Biochemist: The target is TonB from an unclassified Rhodoferax, possibly just one domain of it. The site mixes leucines and a methionine with charged side chains. How does a nanobody cover the greasy groups without stranding the charges away from water?

Structural biologist: That is the chemical problem. The structures and binding effects here are all model predictions, and experiments might disagree.

Biochemist: The target sequence is: MSAKGTTLPSSQADYLSNPPPPYPPLSLRLNEQGKVVVRVLIGKDGLALDGNIAQSSGFDRLDRAALKAVMAWRYVPGTVDGQARDMWFDVPVHFKPPR

The starting nanobody, our first parent sequence, is: QVQLQESGGGLVQPGGSLRLSCAASGFAVNDYSMRWYRQAPGEEREFVAFIIRGIDITNYADSVKGRFTISRDNGKNTLYLQMNSLKPEDTAVYFCVAILSPSNPSWGQGTQVTVSS

Computed backbone of the complex, before any changes:
Amino acid sequence: MSAKGTTLPSSQADYLSNPPPPYPPLSLRLNEQGKVVVRVLIGKDGLALDGNIAQSSGFDRLDRAALKAVMAWRYVPGTVDGQARDMWFDVPVHFKPPR
Amino acid sequence: QVQLQESGGGLVQPGGSLRLSCAASGFAVNDYSMRWYRQAPGEEREFVAFIIRGIDITNYADSVKGRFTISRDNGKNTLYLQMNSLKPEDTAVYFCVAILSPSNPSWGQGTQVTVSS
Repeated sequence: MSAKGTTLPSSQADYLSNPPPPYPPLSLRLNEQGKVVVRVLIGKDGLALDGNIAQSSGFDRLDRAALKAVMAWRYVPGTVDGQARDMWFDVPVHFKPPR
Repeated sequence: QVQLQESGGGLVQPGGSLRLSCAASGFAVNDYSMRWYRQAPGEEREFVAFIIRGIDITNYADSVKGRFTISRDNGKNTLYLQMNSLKPEDTAVYFCVAILSPSNPSWGQGTQVTVSS
């Protein structure tokens, strides 16, 4: 199979309405922040079918918040030769407190 | 040897409840992500619910959110689907699925749920 016919999933189409994860209140008080990368299996129907933390922020509370949000999001599925396929995709999530 | 056995299906009136069980052997239910799917006659299989390995993060199809709850009991090595406020459109064969690897899911044989007056 040719890699030319592959498109990746997306979480960013306007109609998807994917809210960012809520900042956990205790994390705000404790000044916990950072980047989480969630590795998610995007199904042909646009739903997340599996997920795990590919890159931890160093804070379990942030990691769990990111994973929960990303698992609830809706996606444009990836395709191979124009056909929707289940496909792994990495989703970065940033937790940066307001100043 | 990996096996999944669903049970708990049956006939129930609209508004009723059922709890489906999926007894696993050959692996521990906490070690793998687990799912429920359903298939109505003449339709493709539809995702219902998911629970992530090792932690209690879950996800649900919009059509069942708020009514169904996925859980597991590691002591009994069993996955559950609690189904409340059942509707005729929930009628389907329900399948338990273990994601043993990205390309090697293991499926049960299914249990029939029928919601009818």

Numbering runs sequentially along each chain, without an antibody scheme. Each trial alters the parent sequence, meaning the best design so far. Do you predict tighter or looser binding after N59Y?

Structural biologist: Looser. The substitution replaces a small amide in CDR2 with an aromatic ring. Neither the starting nanobody nor this variant settles into a reliable pose, so no contact explains the loss.

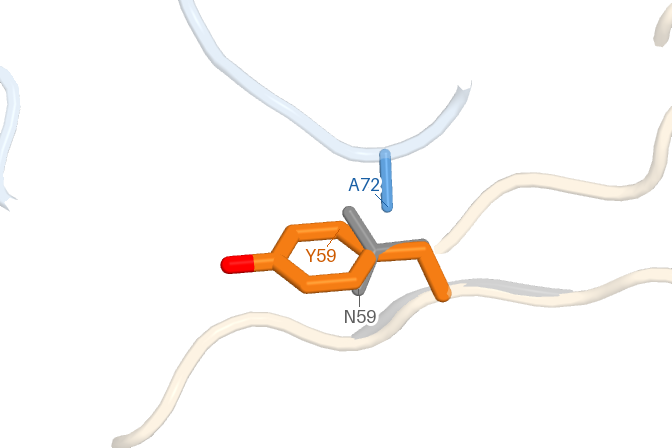
N59Y near target Ala72, with the old binder overlaid on the new pose, the old side chain gray, the new one orange and target residues blue. Dashes in these pictures mark polar contacts in a single prediction; some don't hold up in repeat predictions, and the text doesn't count them.

Biochemist: Does F50W/I99W/P102V improve predicted binding?

Structural biologist: No, it's roughly neutral. Tryptophans in CDR2 and CDR3 add bulk, and valine removes a proline's backbone constraint. The placement stays uncertain, and the parent sequence stands.

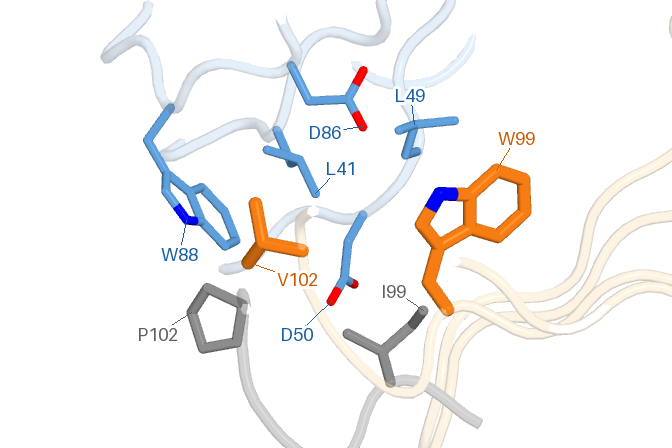
P102V and I99W with target Leu41, Leu49, Asp86 and Trp88.

Biochemist: For R35L/F50Y/I99L, which way does the prediction move?

Structural biologist: Downward: binding deteriorates. CDR1 loses a positive charge, the CDR2 ring gains a hydroxyl and a CDR3 side chain changes its branching. I can't separate those effects.

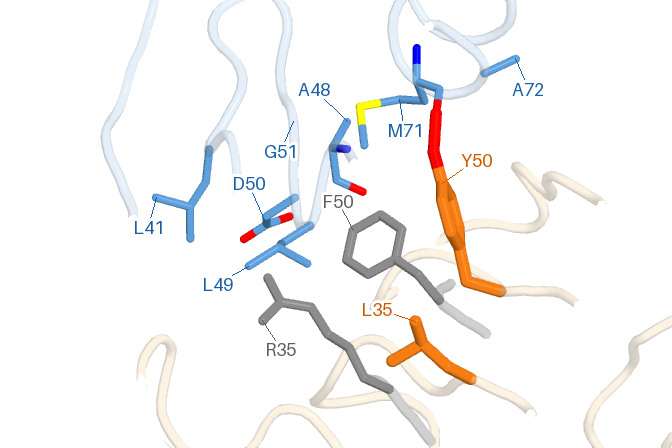
F50Y and R35L with target Leu49, Asp50 and Met71.

Biochemist: Tighter or looser after N59D?

Structural biologist: Neither, really, by prediction. Aspartate keeps asparagine's size while adding a negative charge. It fares better than tyrosine, perhaps because of its shape, but the pose is still unresolved and we keep Asn59.

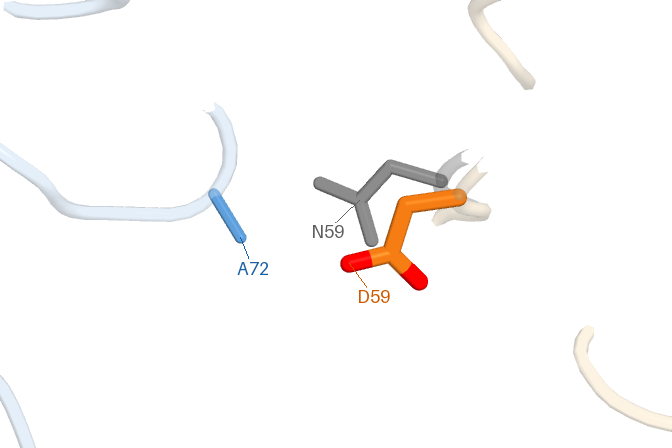
N59D near target Ala72, with the old binder overlaid on the new pose.

Biochemist: Is S33A/P102F expected to improve binding?

Structural biologist: No, it makes binding worse. It removes a CDR1 hydroxyl and puts a large ring in CDR3. Without a dependable pose, I can't say which matters.

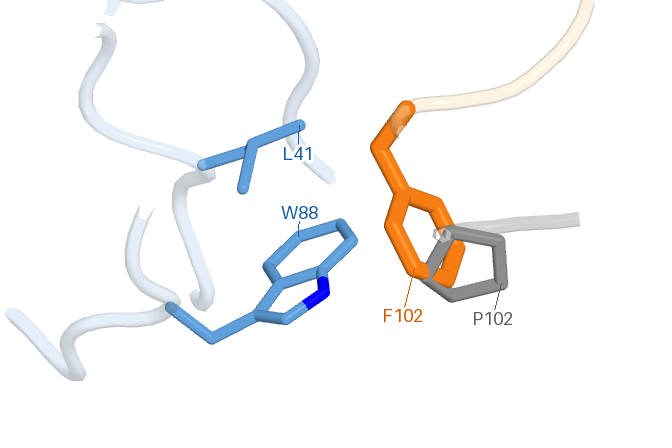
P102F with target Leu41 and Trp88.

Biochemist: What direction does computed binding take with I57K/N59L?

Structural biologist: Downward. One CDR2 position goes from hydrophobic to charged, the other from polar to hydrophobic. There are no trustworthy contacts to interpret.

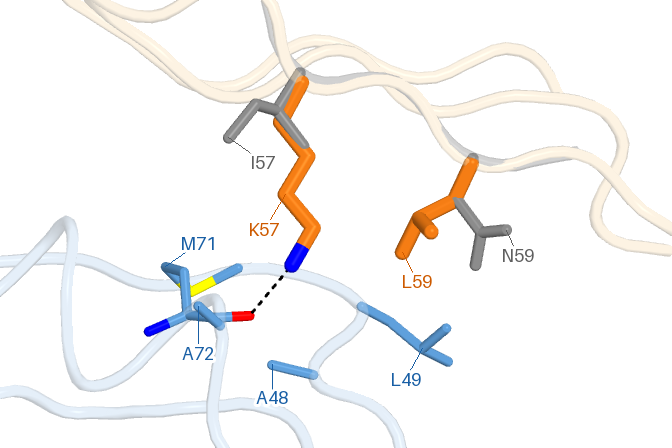
I57K and N59L with target Leu49, Met71 and Ala72, the old binder overlaid on the new pose.

Biochemist: And F50R/I99R, tighter or looser?

Structural biologist: Looser, in the prediction. Two hydrophobic side chains in CDR2 and CDR3 become cations, which are costly to bury. That is a plausible reason, though no firm pose supports it.

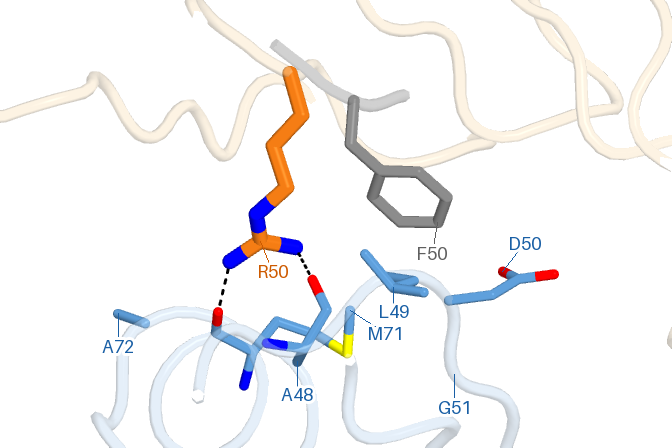
F50R with target Leu49, Asp50 and Met71.

Biochemist: Does S33D/F50K/I57V help?

Structural biologist: No, predicted binding worsens. An acid enters CDR1, while CDR2 gains a lysine and loses a methyl group at position 57. The docking remains too uncertain to assign blame.

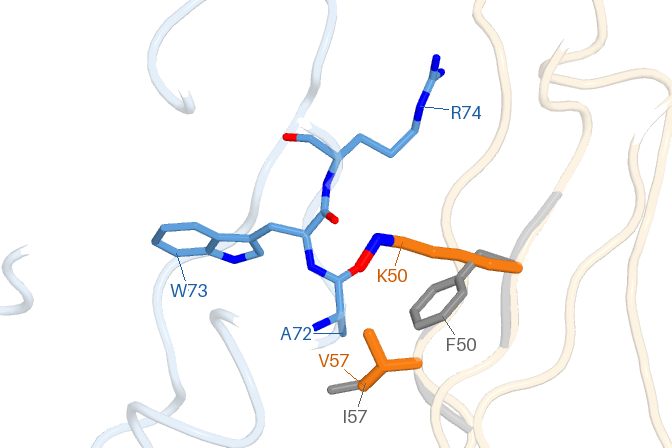
F50K and I57V with target Ala72, Trp73 and Arg74, the old binder overlaid on the new pose.

Biochemist: For P102G, is there a shift in either direction?

Structural biologist: None to speak of is predicted. Glycine should loosen the CDR3 backbone, but no definite pose emerges, so the parent sequence stays.

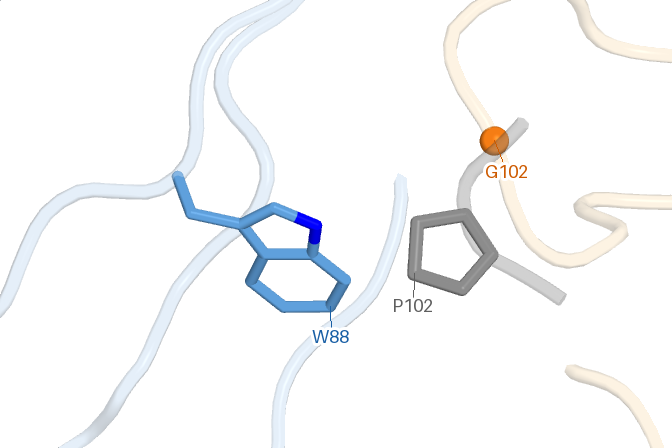
P102G with target Trp88.

Biochemist: Tighter or looser after F50L/I52N?

Structural biologist: The model says looser. Both substitutions reduce the hydrophobic surface of CDR2. That might matter, but neither version has contacts I can rely on.

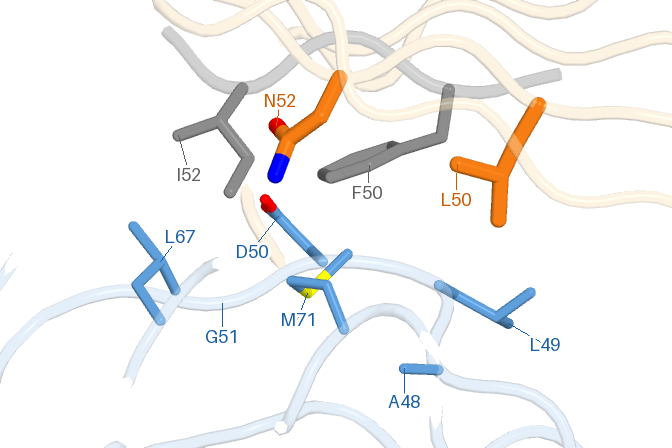
I52N and F50L with target Gly51, Leu67 and Met71.

Biochemist: Does R35G/I52F improve binding?

Structural biologist: No, it's predicted to be worse. CDR1 loses an entire arginine side chain and CDR2 gains a ring. With the placement unsettled, the cause is unclear.

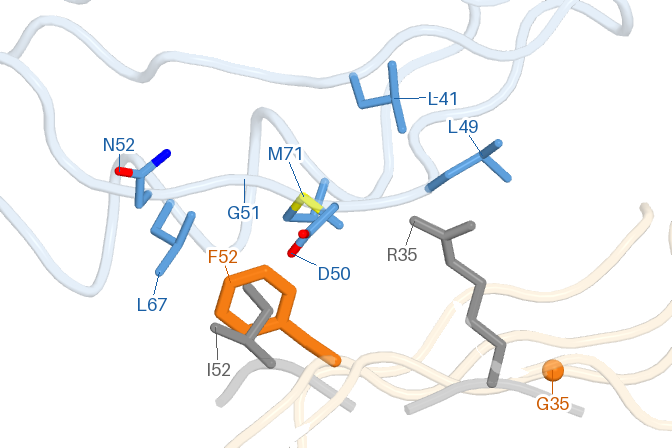
I52F and R35G with target Leu49, Asp50, Leu67 and Met71.

Biochemist: Which way does P102A take it?

Structural biologist: Upward: predicted binding improves, and this becomes the parent sequence. A credible pose appears, with Ala102 of CDR3 resting against Leu41 on a target strand. Alanine is less constrained than proline yet offers a methyl group that glycine lacks, which may suit this loop. With no earlier pose to compare, that remains an inference.

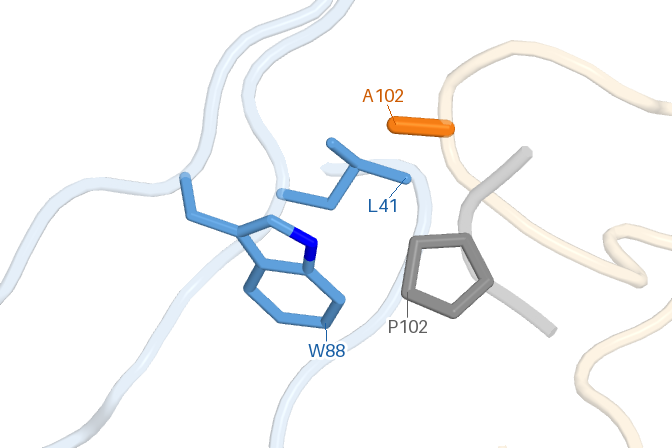
P102A with target Leu41 and Trp88.

Biochemist: From that new parent sequence, tighter or looser after F50E?

Structural biologist: Looser, as computed. The nanobody's Phe50 lies against Met71 on a target helix, and with glutamate the pose is no longer reliable. An aromatic face suits methionine's polarizable side chain, whereas a carboxylate there would probably shed water without finding a partner.

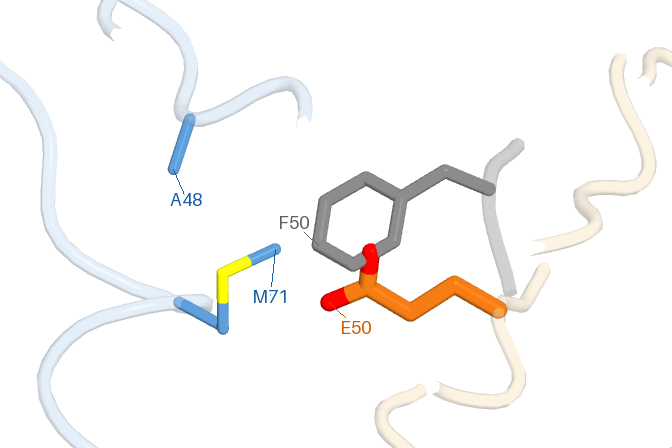
F50E with target Ala48 and Met71.

Biochemist: Does R35F/I52M/I57M improve the prediction?

Structural biologist: No, it makes binding far worse. In the parent sequence, Arg35 leans on target Leu49, Ile52 on target Leu67 and Met71, and Ile57 on target Leu67 and Lys68. The variant has no convincing pose. Flexible methionines may fit that helix less well than compact, branched isoleucines, but losing the arginine could matter just as much.

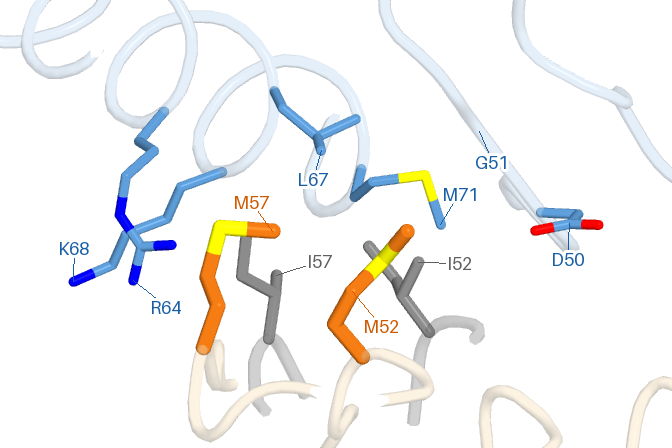
I57M and I52M with target Leu67, Lys68 and Met71.

Biochemist: What direction for S33D?

Structural biologist: Steeply downward in predicted binding. Ser33 in CDR1 nestles against the target's Asp50 and hydrogen-bonds to it. Aspartate replaces that donor with a like charge, and the pose loses its definition. Repulsion between the carboxylates is the likely reason.

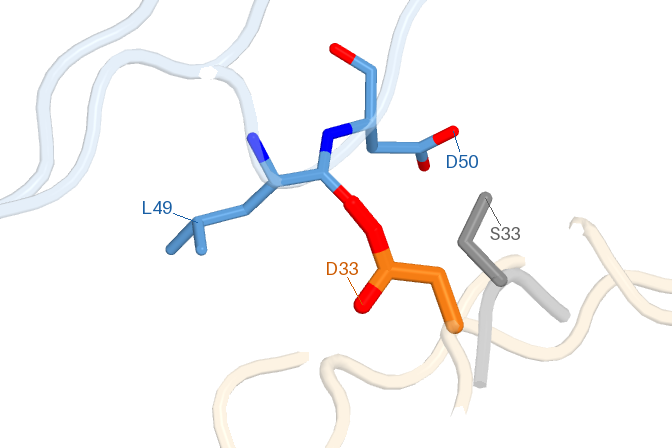
S33D with target Leu49 and Asp50.

Biochemist: Tighter or looser after F50Y/I52V/I57L?

Structural biologist: Much looser, by prediction. Each substitution looks conservative, but these CDR2 residues together cover the target's Leu67, Lys68 and Met71, and no secure pose survives. I infer that shape matters on this helix as well as hydrophobicity, though no single substitution is isolated.

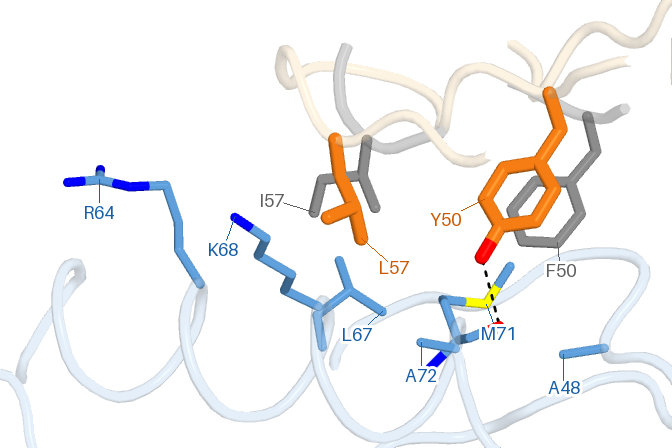
I57L and F50Y with target Leu67, Lys68 and Met71.

Biochemist: Does I55L/S101G/A102P improve binding?

Structural biologist: Yes, the predicted gain is large, and all three carry forward. Leu55 in CDR2 only grazes target Arg64 and Leu67, as isoleucine did. In CDR3, Gly101 brushes target Leu41, where serine made no lasting contact, and Pro102 sits against that leucine as alanine did. The nanobody's Ser103 also gains a backbone hydrogen bond to target Asp86.

So proline, bettered by alanine earlier, works well with new neighbours. Perhaps glycine lets the loop turn while proline holds it in place, but the credit belongs to the set.

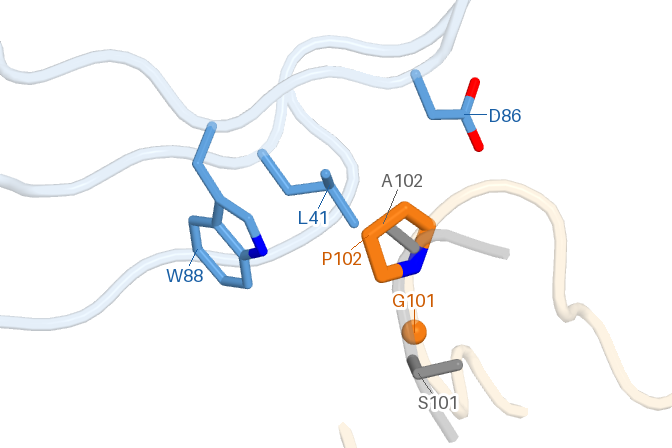
A102P and S101G with target Leu41, Asp86 and Trp88.

Biochemist: For F50K/P102N, which direction?

Structural biologist: Sharply downward, the model says. The parent sequence has Phe50 on target Met71 and Pro102 on target Leu41, while the variant can't be placed with confidence. Putting charged and polar groups at two hydrophobic contacts probably explains it, in unknown proportions.

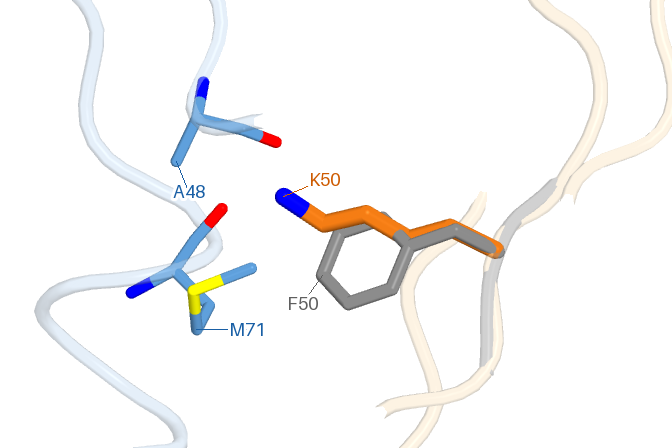
F50K with target Ala48 and Met71, the variant overlaid on the earlier design's pose.

Biochemist: Tighter or looser after R53K/S103G?

Structural biologist: Tighter, as predicted, and both are kept. Lys53 in CDR2 preserves arginine's salt bridge to target Asp50, but trades a hydrogen bond with target Asn52 for one to the backbone of target Gly51. Gly103 retains the backbone bond to target Asp86, which needs no serine side chain, and the nanobody's Pro102 now also touches that aspartate. The loop may sit closer, though either substitution could supply the gain.

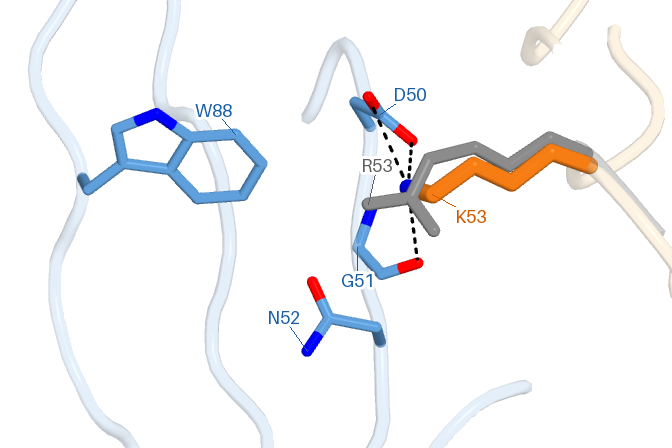
R53K with target Asp50, Gly51 and Asn52.

Biochemist: Which design comes out best overall?

Structural biologist: That one, which carries R53K/I55L/S101G/S103G relative to the start. It is predicted to bind far better, with moderate confidence in the interface.

Its sequence is: QVQLQESGGGLVQPGGSLRLSCAASGFAVNDYSMRWYRQAPGEEREFVAFIIKGLDITNYADSVKGRFTISRDNGKNTLYLQMNSLKPEDTAVYFCVAILGPGNPSWGQGTQVTVSS

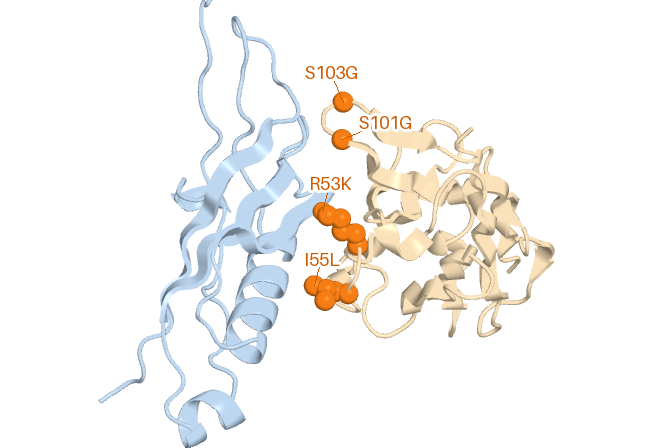
The final complex, with the target pale blue, the binder pale orange and side chains that differ from the start as orange spheres.

Biochemist: So what does this target want from a binder?

Structural biologist: The predictions favor well-fitted hydrophobic cover for its helix. The nanobody supplies Phe50 on target Met71, Ile52 on target Gly51, Leu67 and Met71, and Ile57 on target Arg64, Leu67 and Lys68. Alongside, its Thr58 backbone bonds to target Lys68, and its small Asn59 meets target Ala72.

The target's Asp50 favors donors and positive charge, here Ser33 and Lys53. The nanobody's Arg35 bonds to the backbone of target Ala48 and Leu49 and shares the Leu49 side chain with Ile99, while framework Phe47 covers target Leu47. In CDR3, the favored arrangement is proline flanked by glycines, reaching target Leu41 and offering backbone to target Asp86.

The predictions argue against an acid at binder position 33, charge at 50, or an aromatic ring at 59. With less certainty, since those substitutions come in groups, they also disfavor replacing Arg35 or reshaping Ile52 and Ile57.